Designing a minibinder against a Bacteroidota DUF3109 family protein

This site poses a problem of mixed chemistry: methionine, isoleucine and phenylalanine side chains lie among charged residues and exposed backbone groups. A binder has to cover the greasy parts without burying the polar ones unpaired. The target is a DUF3109 family protein from Bacteroidota, possibly one domain of it, and the binder has 63 residues. All structures and binding effects here are computed, and none is measured in a laboratory.

Target sequence: MLEIGRTIISLDILEKKFLCDLLKCKGACCVEGDSGAPVTPEEVKAIQEAYPEVEPYLSENHRNEISKQGFAVIDLDGDLVTPLENNKQCVYTYKENDILKCGIEKAFLDGKITFRKPVSCHLFPIRITEYKRFDAVNYQQIDICKPGRECGKVAKLPLYVFLKEPLIRKYGEEWYEQLQYAAENMPGRK

Starting binder: MNKKKKYTIYYYEKDENGSTLKKRPFEDKEDAVGFAKILIRDRMSLELSEDMYEELKDFLKKN

A model of the two together, with the target as the first chain:
């Protein structure tokens, strides 16, 4: 394990390869799981403020679900999460050429809003668990992301490099520089 | 006097000079469990108390 400030980081994040290939996975992470994406109250407010610019990208069914459920819901575990259509698909997705994409991120990339997407979605497949004394930074290796693991191995792209932007968003540039230093200077595990 | 229950995780770090026993105390049980889970995923060797083993046994089976 690696410790940087208040974070304790799994070595898998430094050593495993990953590159998301939407052409192969078709956005499966947006439809897989028992509940929506974790969000903070601040992120819910940001989504609500951005929604007039996000709404045009969404289907009528997703817009109706948002009107019915709101911008976020409490799941069975008591966590604040994005709403789902039919308990499967996040209401903020849209389909483009048979690929599920985030409508919030689309509005951001088109320059309409300043909020990119929930940080939990931006960090995926890294999962962060916040404890009282530290954050646990783990790699979630799930079956639907097998194509991303294969593409990452071919590209020789470490997970922490693939996710540089969201890692800096979460923990800052100085933290990321320490992570990068550790990755470049630690002996390889055999 | 003031007895605070502590949950101490004992683990071995390997270096070029061999294995060294380390310990990290926690006041909160969930913090100790969370720390231990990271070490287990990284395949480190731990010495678990009976209490910690009961908390982690299902996680150990999966990992």
């Amino acid at each position: 394990m690696l410790e940087i400030g208040r974070t304790i980081i799994s070595l898998d994040i430094l050593e495993k390869k990953f590159l998301c290939d939407l052409l192969k996975c078709k956005g499966a992470c947006c439809v897989e799981g028992d509940s929506g994406a974790p969000v903070t109250p601040e992120e819910v407010k940001a989504i609500q403020e951005a929604y007039p610019e996000v709404e045009p990208y969404l289907s009528e069914n997703h817009r109706n679900e948002i009107s019915k459920q709101g911008f976020a819901v409490i799941d069975l575990d008591g966590d604040l999460v994005t709403p789902l259509e039919n308990n499967k698909q996040c209401v903020y997705t849209y389909k483009e050429n048979d690929i599920l994409k985030c409508g919030i991120e689309k509005a951001f990339l088109d320059g309409k809003i300043t909020f990119r997407k929930p940080v939990s979605c931006h960090l995926f497949p890294i999962r962060i668990t916040e404890y009282k004394r530290f954050d646990a930074v783990n790699y979630q290796q799930i079956d639907i992301c097998k194509p991303g693991r294969e593409c990452g191995k071919v590209a020789k792209l470490p997970l922490y490099v693939f996710l540089k932007e969201p890692l800096i968003r979460k923990y800052g540039e100085e933290w990321y520089e320490q992570l990068q230093y550790a990755a470049e200077n630690m002996p390889g595990r055999k | 006097m003031n007895k605070k229950k502590k949950y101490t995780i004992y683990y071995y770090e390997k270096d070029e000079n061999g294995s060294t026993l380390k310990k990290r105390p926690f006041e909160d049980k969930e913090d100790a469990v969370g720390f231990a889970k990271i070490l287990i995923r990284d395949r480190m060797s731990l010495e678990l108390s009976e209490d910690m083993y009961e908390e982690l046994k299902d996680f150990l089976k999966k990992n």

In the starting model, the binder's first helix lies across the site. Its Phe35, Ile38 and Leu39 together cover target Met1, Ile8 and Ala136, with binder Asp31 hydrogen bonding at one end and Arg41 and Asp42 at the other. From the binder's second strand, Arg24 pairs with target Glu3 and Phe26 meets target Phe134. Each variant is made from the best design so far, called the parent sequence, and all changes refer to the binder.

Flag on K6L/E13L: possible gain in predicted affinity. Position 6 is in a loop and position 13 in the first strand, and neither holds a steady target contact before or after. Leucine may suit the binder's own fold better than the charged residues do, but the interface offers no explanation. Both changes enter the parent sequence.

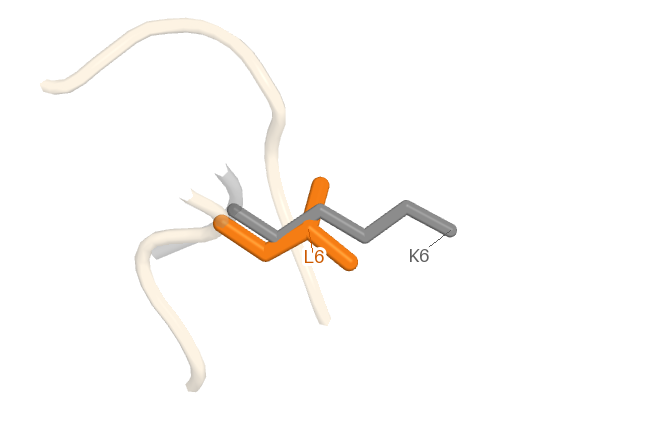
The K6L site, with no target residue close enough to draw; close-ups show old side chains in gray, new ones in orange and target residues in blue. Only one of the repeated predictions is pictured each time, with dashes for its possible hydrogen bonds; only those that persist from model to model count as bonds in the text.

Relative to the parent sequence, F26L/E27D/D31E probably binds worse in the model. Leu26 loses the contact with target Phe134. Glu31 keeps the hydrogen bonds to the backbone of target Lys132 and Arg133, but shifts its packing from Arg133 and Phe134 toward Tyr131. Binder Asp28 also loses its salt bridge to target Lys132. A new bridge from loop residue Asp27 to target Arg133, and new contacts from binder Tyr11 and Met44 to target Met1, apparently do not compensate. The variant is dropped.

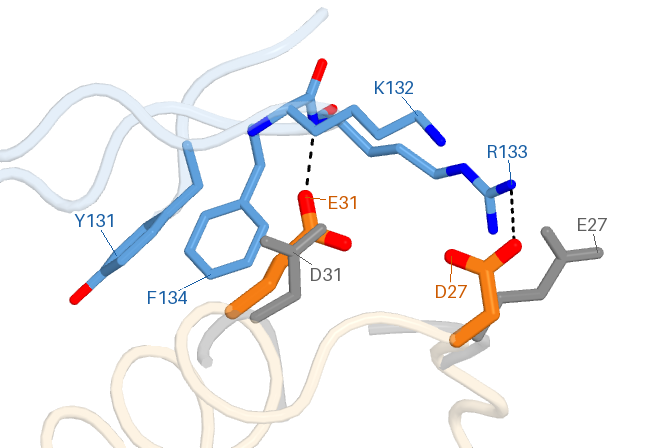
D31E and E27D beside target Tyr131, Lys132, Arg133 and Phe134.

As a result of F26R/D42E, much of the predicted affinity is lost, and no reliable complex emerges. Arginine puts a charge where a ring lay against target Phe134. Glutamate lengthens a side chain that hydrogen bonds to target Ser10 and the backbone of Met1 and Leu11, and may overshoot those partners. Either could be responsible, and neither is kept.

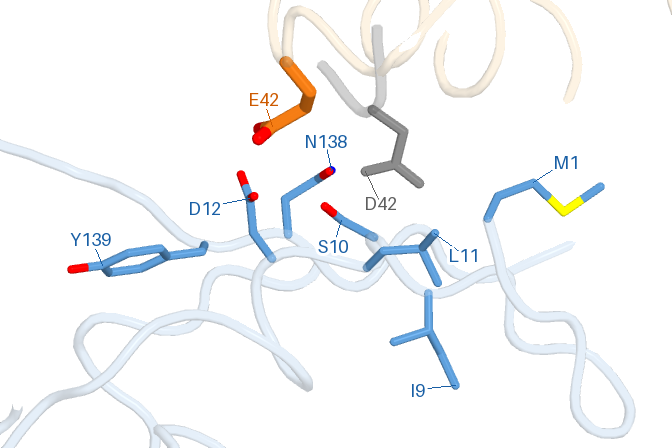
D42E laid onto the parent's pose, near target Met1, Ser10, Leu11 and Asp12.

Flag on M44E/L60I: possible gain in computed affinity. Met44, in the loop after the first helix, only grazes target Met1, whereas Glu44 hydrogen bonds to its backbone. A carboxylate is a plausible partner for the start of a chain, so this bond is the likelier cause, although Ile60, away from the target in the second helix, may contribute. Both are carried forward.

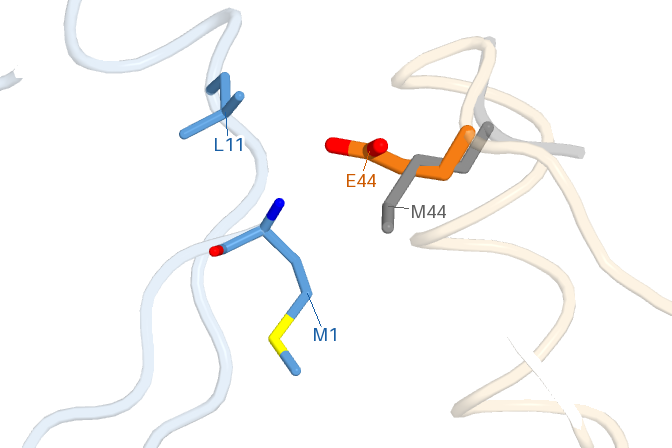
M44E with target Met1 and Leu11.

Relative to the parent sequence, F26L/E30A is predicted to bind far worse and cannot be placed with confidence. Helix residue Glu30 only brushes target Tyr131, while Phe26 rests against Phe134. The recurring penalty when Phe26 is replaced suggests that its ring matters, though it never changes alone. The parent sequence stands.

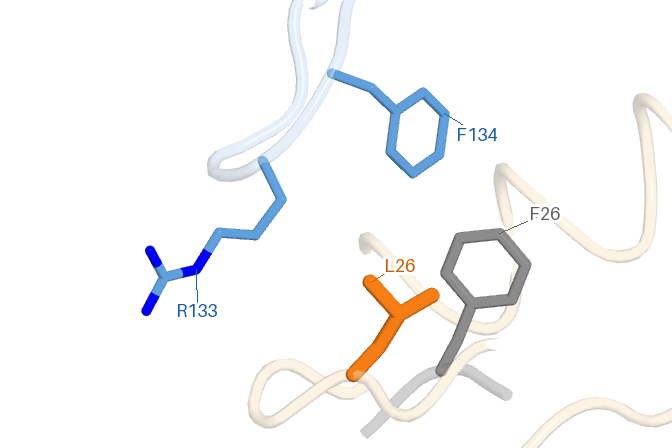
F26L beside target Arg133 and Phe134.

With F35L/R41Y, predicted affinity falls sharply, and the model finds no trustworthy binding arrangement. Phe35 spans target Met1, Ile8 and Phe134, a patch that leucine may be too small to fill. Tyrosine also puts a bulky ring where Arg41 hydrogen bonds to target Asn138. The effects cannot be separated, and both changes are discarded.

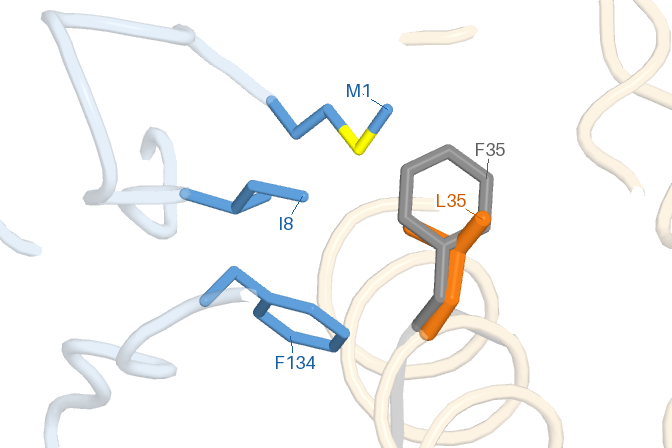
F35L among target Met1, Ile8 and Phe134.

Flag on I38H/D42M: possible loss of predicted affinity. Ile38 sits against target Ile8, Ser10 and Ala136. His38 leaves Ser10, reaches Val137 and Asn138, and hydrogen bonds to the Ile8 backbone. Met42 touches target Met1 and Ser10 but makes none of the aspartate's hydrogen bonds, which probably costs more than is gained by removing a negative charge near target Asp12. Binder Leu39 also loses target Met1, and binder Arg41 its bond to Asn138. The variant is set aside.

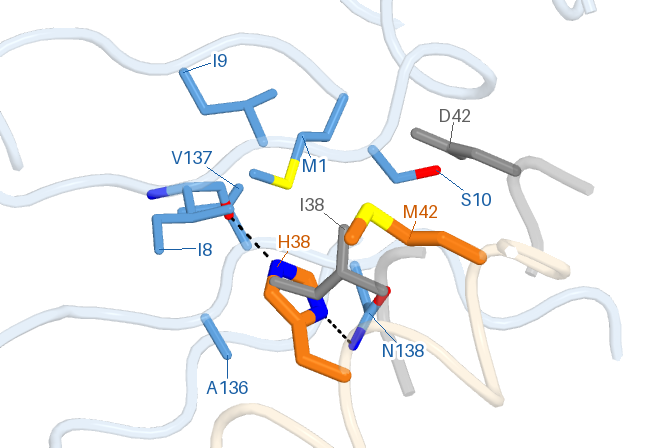
I38H and D42M with target Met1, Ile8, Ser10, Ala136, Val137 and Asn138.

Relative to the parent sequence, D28K/D42E is expected to bind far worse, with no dependable placement on the target. Loop residue Asp28 forms a salt bridge with target Lys132, so lysine here would turn attraction into repulsion. Glu42 again may be too long for the backbone groups that aspartate reaches. Neither change is retained.

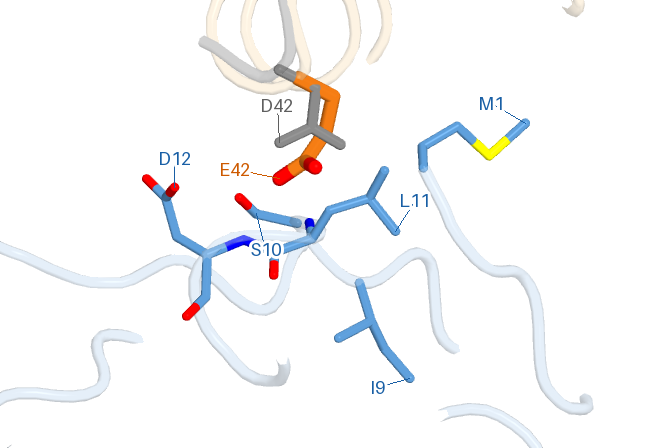
D42E overlaid on the parent's pose, with target Met1, Ile9, Ser10, Leu11 and Asp12.

As a result of Y12S/R41I, predicted affinity is gained. Strand position 12 has no steady target contact in either form. Ile41 gives up the arginine's hydrogen bond to target Asn138 and only skims Ser10, Asp12 and Asn138. That bond therefore looks dispensable, although the contacts do not explain the gain. Both changes join the parent sequence.

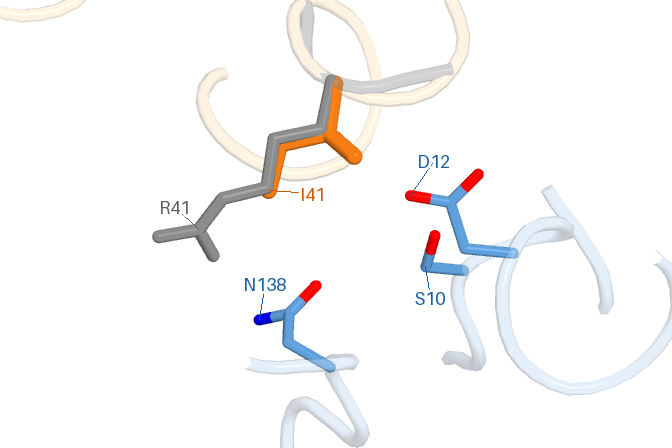
R41I near target Ser10, Asp12 and Asn138.

Flag on N2D/V33I: possible drop in modelled affinity. Neither loop position 2 nor helix position 33 steadily contacts the target, before or after. Binder Glu44 nevertheless loses its hydrogen bond to target Met1, perhaps through a small shift in the fold or its placement. The parent sequence is unchanged.

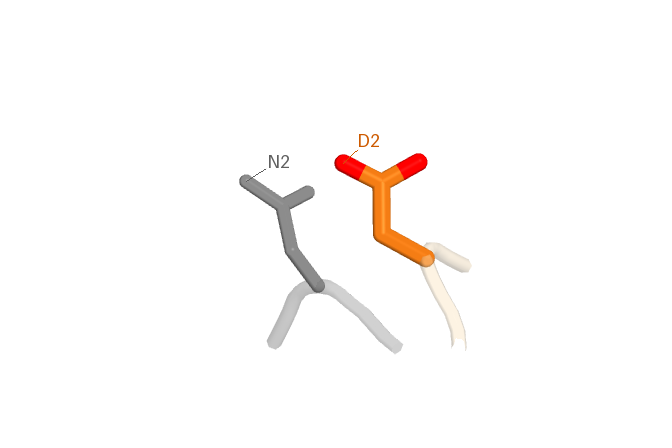
The N2D site, with no target residue near enough to draw.

Relative to the parent sequence, N2D/S19I probably binds far worse, and the predicted complex becomes unreliable. Neither Asn2 nor second-strand Ser19 has a steady target contact in the parent, so the interface does not account for this. Asp2 is common to this variant and the previous one, but is never tested alone. Both changes are dropped.

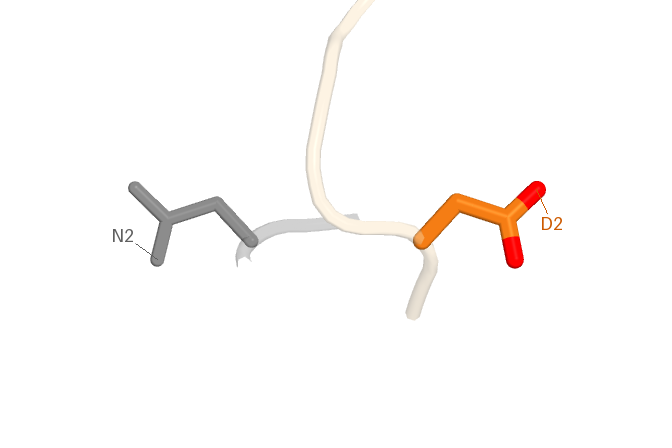
N2D laid onto the parent's pose, with no target residue in drawing range.

After I9V/L39A/M52L, predicted affinity is neither gained nor lost to any clear degree. Positions 9 and 52, in the first strand and second helix, stay off the target. Ala39 keeps only a trace of the leucine's contact with target Met1, while binder Glu44 now lies against that residue and may compensate. With no advantage shown, the parent sequence stays.

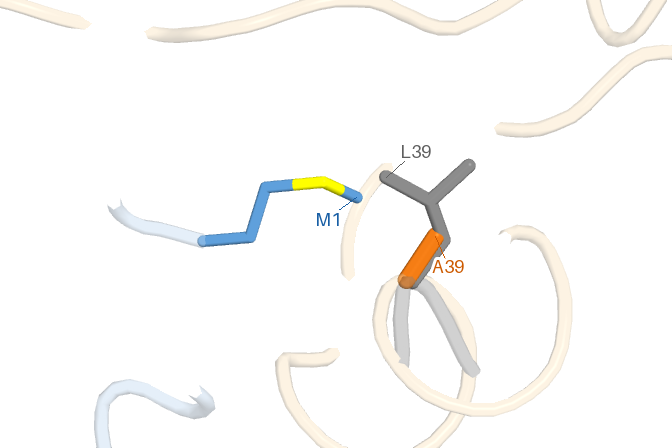
L39A beside target Met1.

Flag on K3S/N17K/S45L: possible rise in predicted affinity. All are loop positions, and none has a steady target contact in either form. The benefit may come through the binder's own conformation, but the contacts cannot say how, or from which change. All are carried forward.

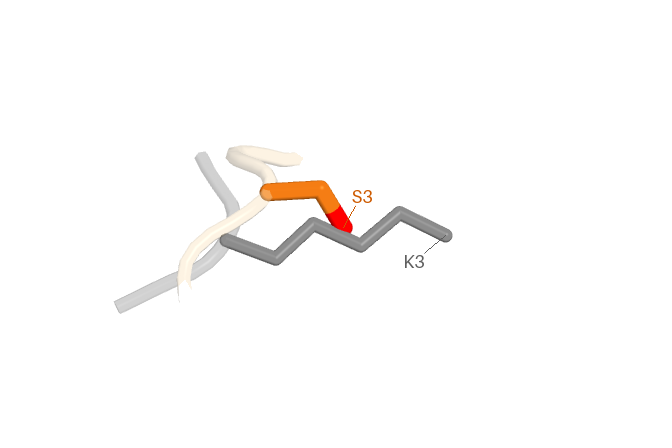
The K3S site, with no target residue close enough to show.

Relative to the parent sequence, E16G/E30D/F35L is predicted to bind far worse. Leu35 still meets target Met1 and Ile8 but no longer reaches Phe134, which supports the idea that this patch needs the larger ring. Gly16 loses a faint loop contact with target Pro187, and binder Glu44 loses its hydrogen bond to Met1. Binder Asp30, Phe26 and Leu45 gain packing against target Tyr131, Arg133 and Leu11 respectively, apparently without making up the loss. The variant is not kept.

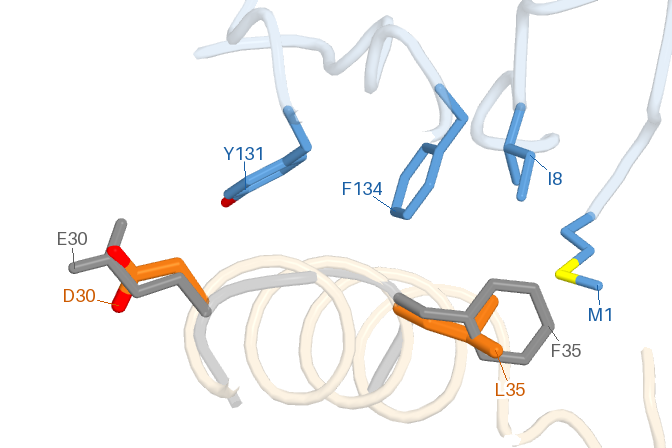
F35L and E30D with target Met1, Ile8, Tyr131 and Phe134.

As a result of L13I/I38L, computed affinity drops steeply. Position 13 grazes target Met1 with either side chain. Leu38 keeps the isoleucine's contacts with target Ile8, Ser10 and Ala136 and adds Asn138, while binder Leu39 loses Met1. The different branching may reseat the helix, though the contacts explain so large a penalty poorly. Both changes are discarded.

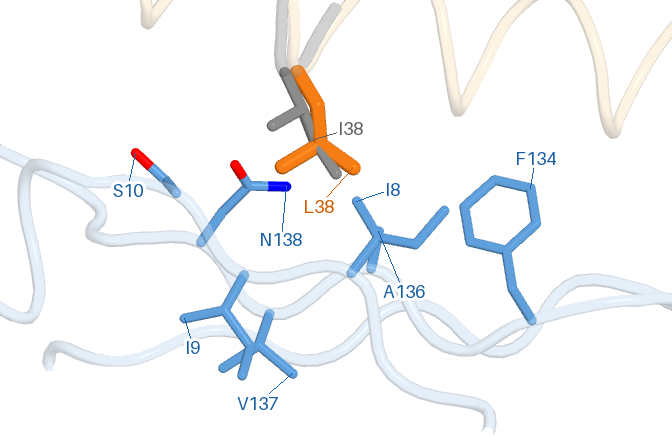
I38L among target Ile8, Ser10, Phe134, Ala136 and Asn138.

Flag on E16S/K23S/L39A: possible large loss of predicted affinity, with no credible bound arrangement. In the parent, Glu16 just reaches target Pro187, strand residue Lys23 has no steady contact, and Leu39 covers target Met1. Because L39A was tolerated earlier in different company, suspicion falls on the serines or the combination. The parent sequence stands.

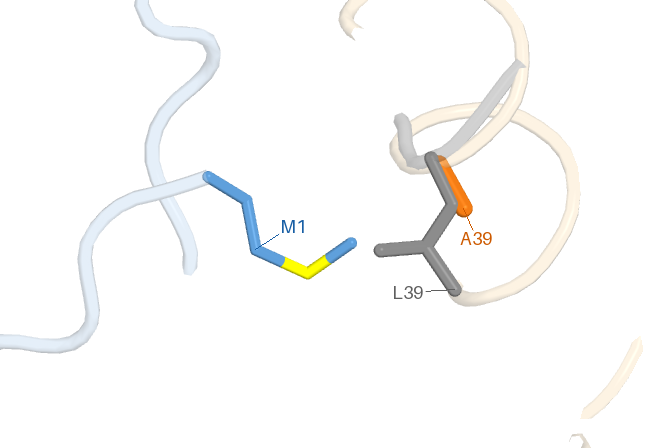
L39A next to target Met1.

Relative to the parent sequence, D31Y/F35G is expected to bind far worse, and its position on the target is unresolved. Tyrosine removes the compact carboxylate that bonds to the backbone of target Lys132 and Arg133. Glycine strips away the ring covering target Met1, Ile8 and Phe134, and tends to weaken a helix. Either could be enough, and neither is kept.

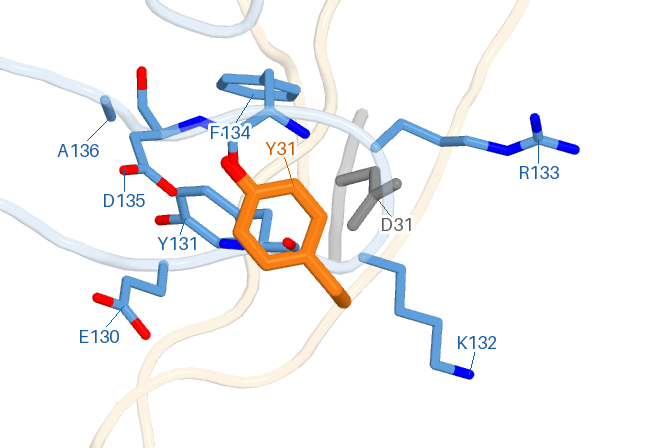
D31Y placed on the parent's pose, beside target Tyr131, Lys132, Arg133 and Phe134.

With E44N/D51E, much predicted affinity is lost. Asn44 makes only glancing contact with target Met1 and lacks the glutamate's backbone hydrogen bond, while position 51 in the second helix stays off the target. Together with M44E, this suggests that glutamate's reach and charge suit position 44. The variant is dropped.

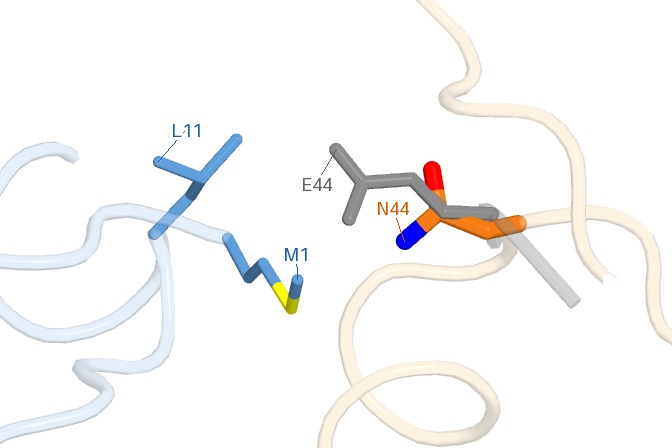
E44N with target Met1 and Leu11.

The best design overall is the variant that introduced K3S/N17K/S45L, which differs from the start by K3S/K6L/Y12S/E13L/N17K/R41I/M44E/S45L/L60I. It is predicted to bind far better than the start, through a confidently modelled interface.

Final binder: MNSKKLYTIYYSLKDEKGSTLKKRPFEDKEDAVGFAKILIIDRELLELSEDMYEELKDFIKKN

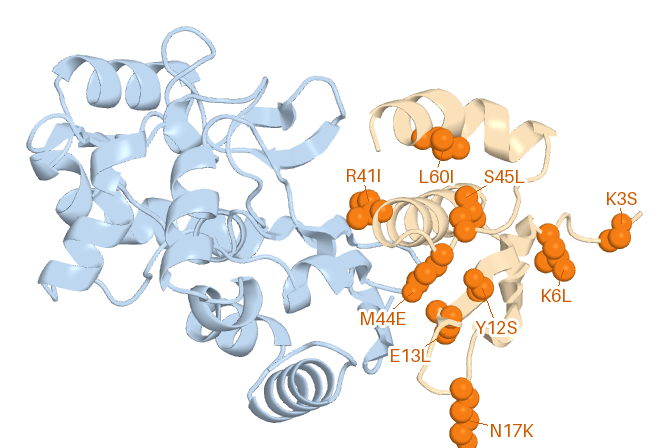
The final complex, with the target in pale blue, the binder in pale orange and side chains that differ from the start as orange spheres.

The predictions favor a hydrophobic center held between short acidic side chains, although no change is tested alone. At the center, they favor aromatic rings at binder positions 26 and 35 against target Phe134, with Phe35 also covering Met1 and Ile8, and isoleucine at position 38 over target Ile8, Ser10 and Ala136. Binder Tyr11 and Leu39 add cover for target Met1, though Leu39 can be trimmed in at least one setting.

Around that center, the models favor binder Asp31 for the backbone of target Lys132 and Arg133, Asp42 for Ser10 and the backbone of Met1 and Leu11, and Glu44 for the Met1 backbone. Salt bridges from binder Asp28 to target Lys132 and from binder Arg24 to target Glu3 complete the interface, though Arg24 is never varied. Position 41 does not appear to need a hydrogen bond.

The predictions argue against shrinking the rings, lengthening Asp31 or Asp42, shortening Glu44, reversing the charge at position 28, or assuming that leucine can stand in for Ile38. Positions away from the target also deserve attention, since changes there accompany both gains and losses in predicted affinity.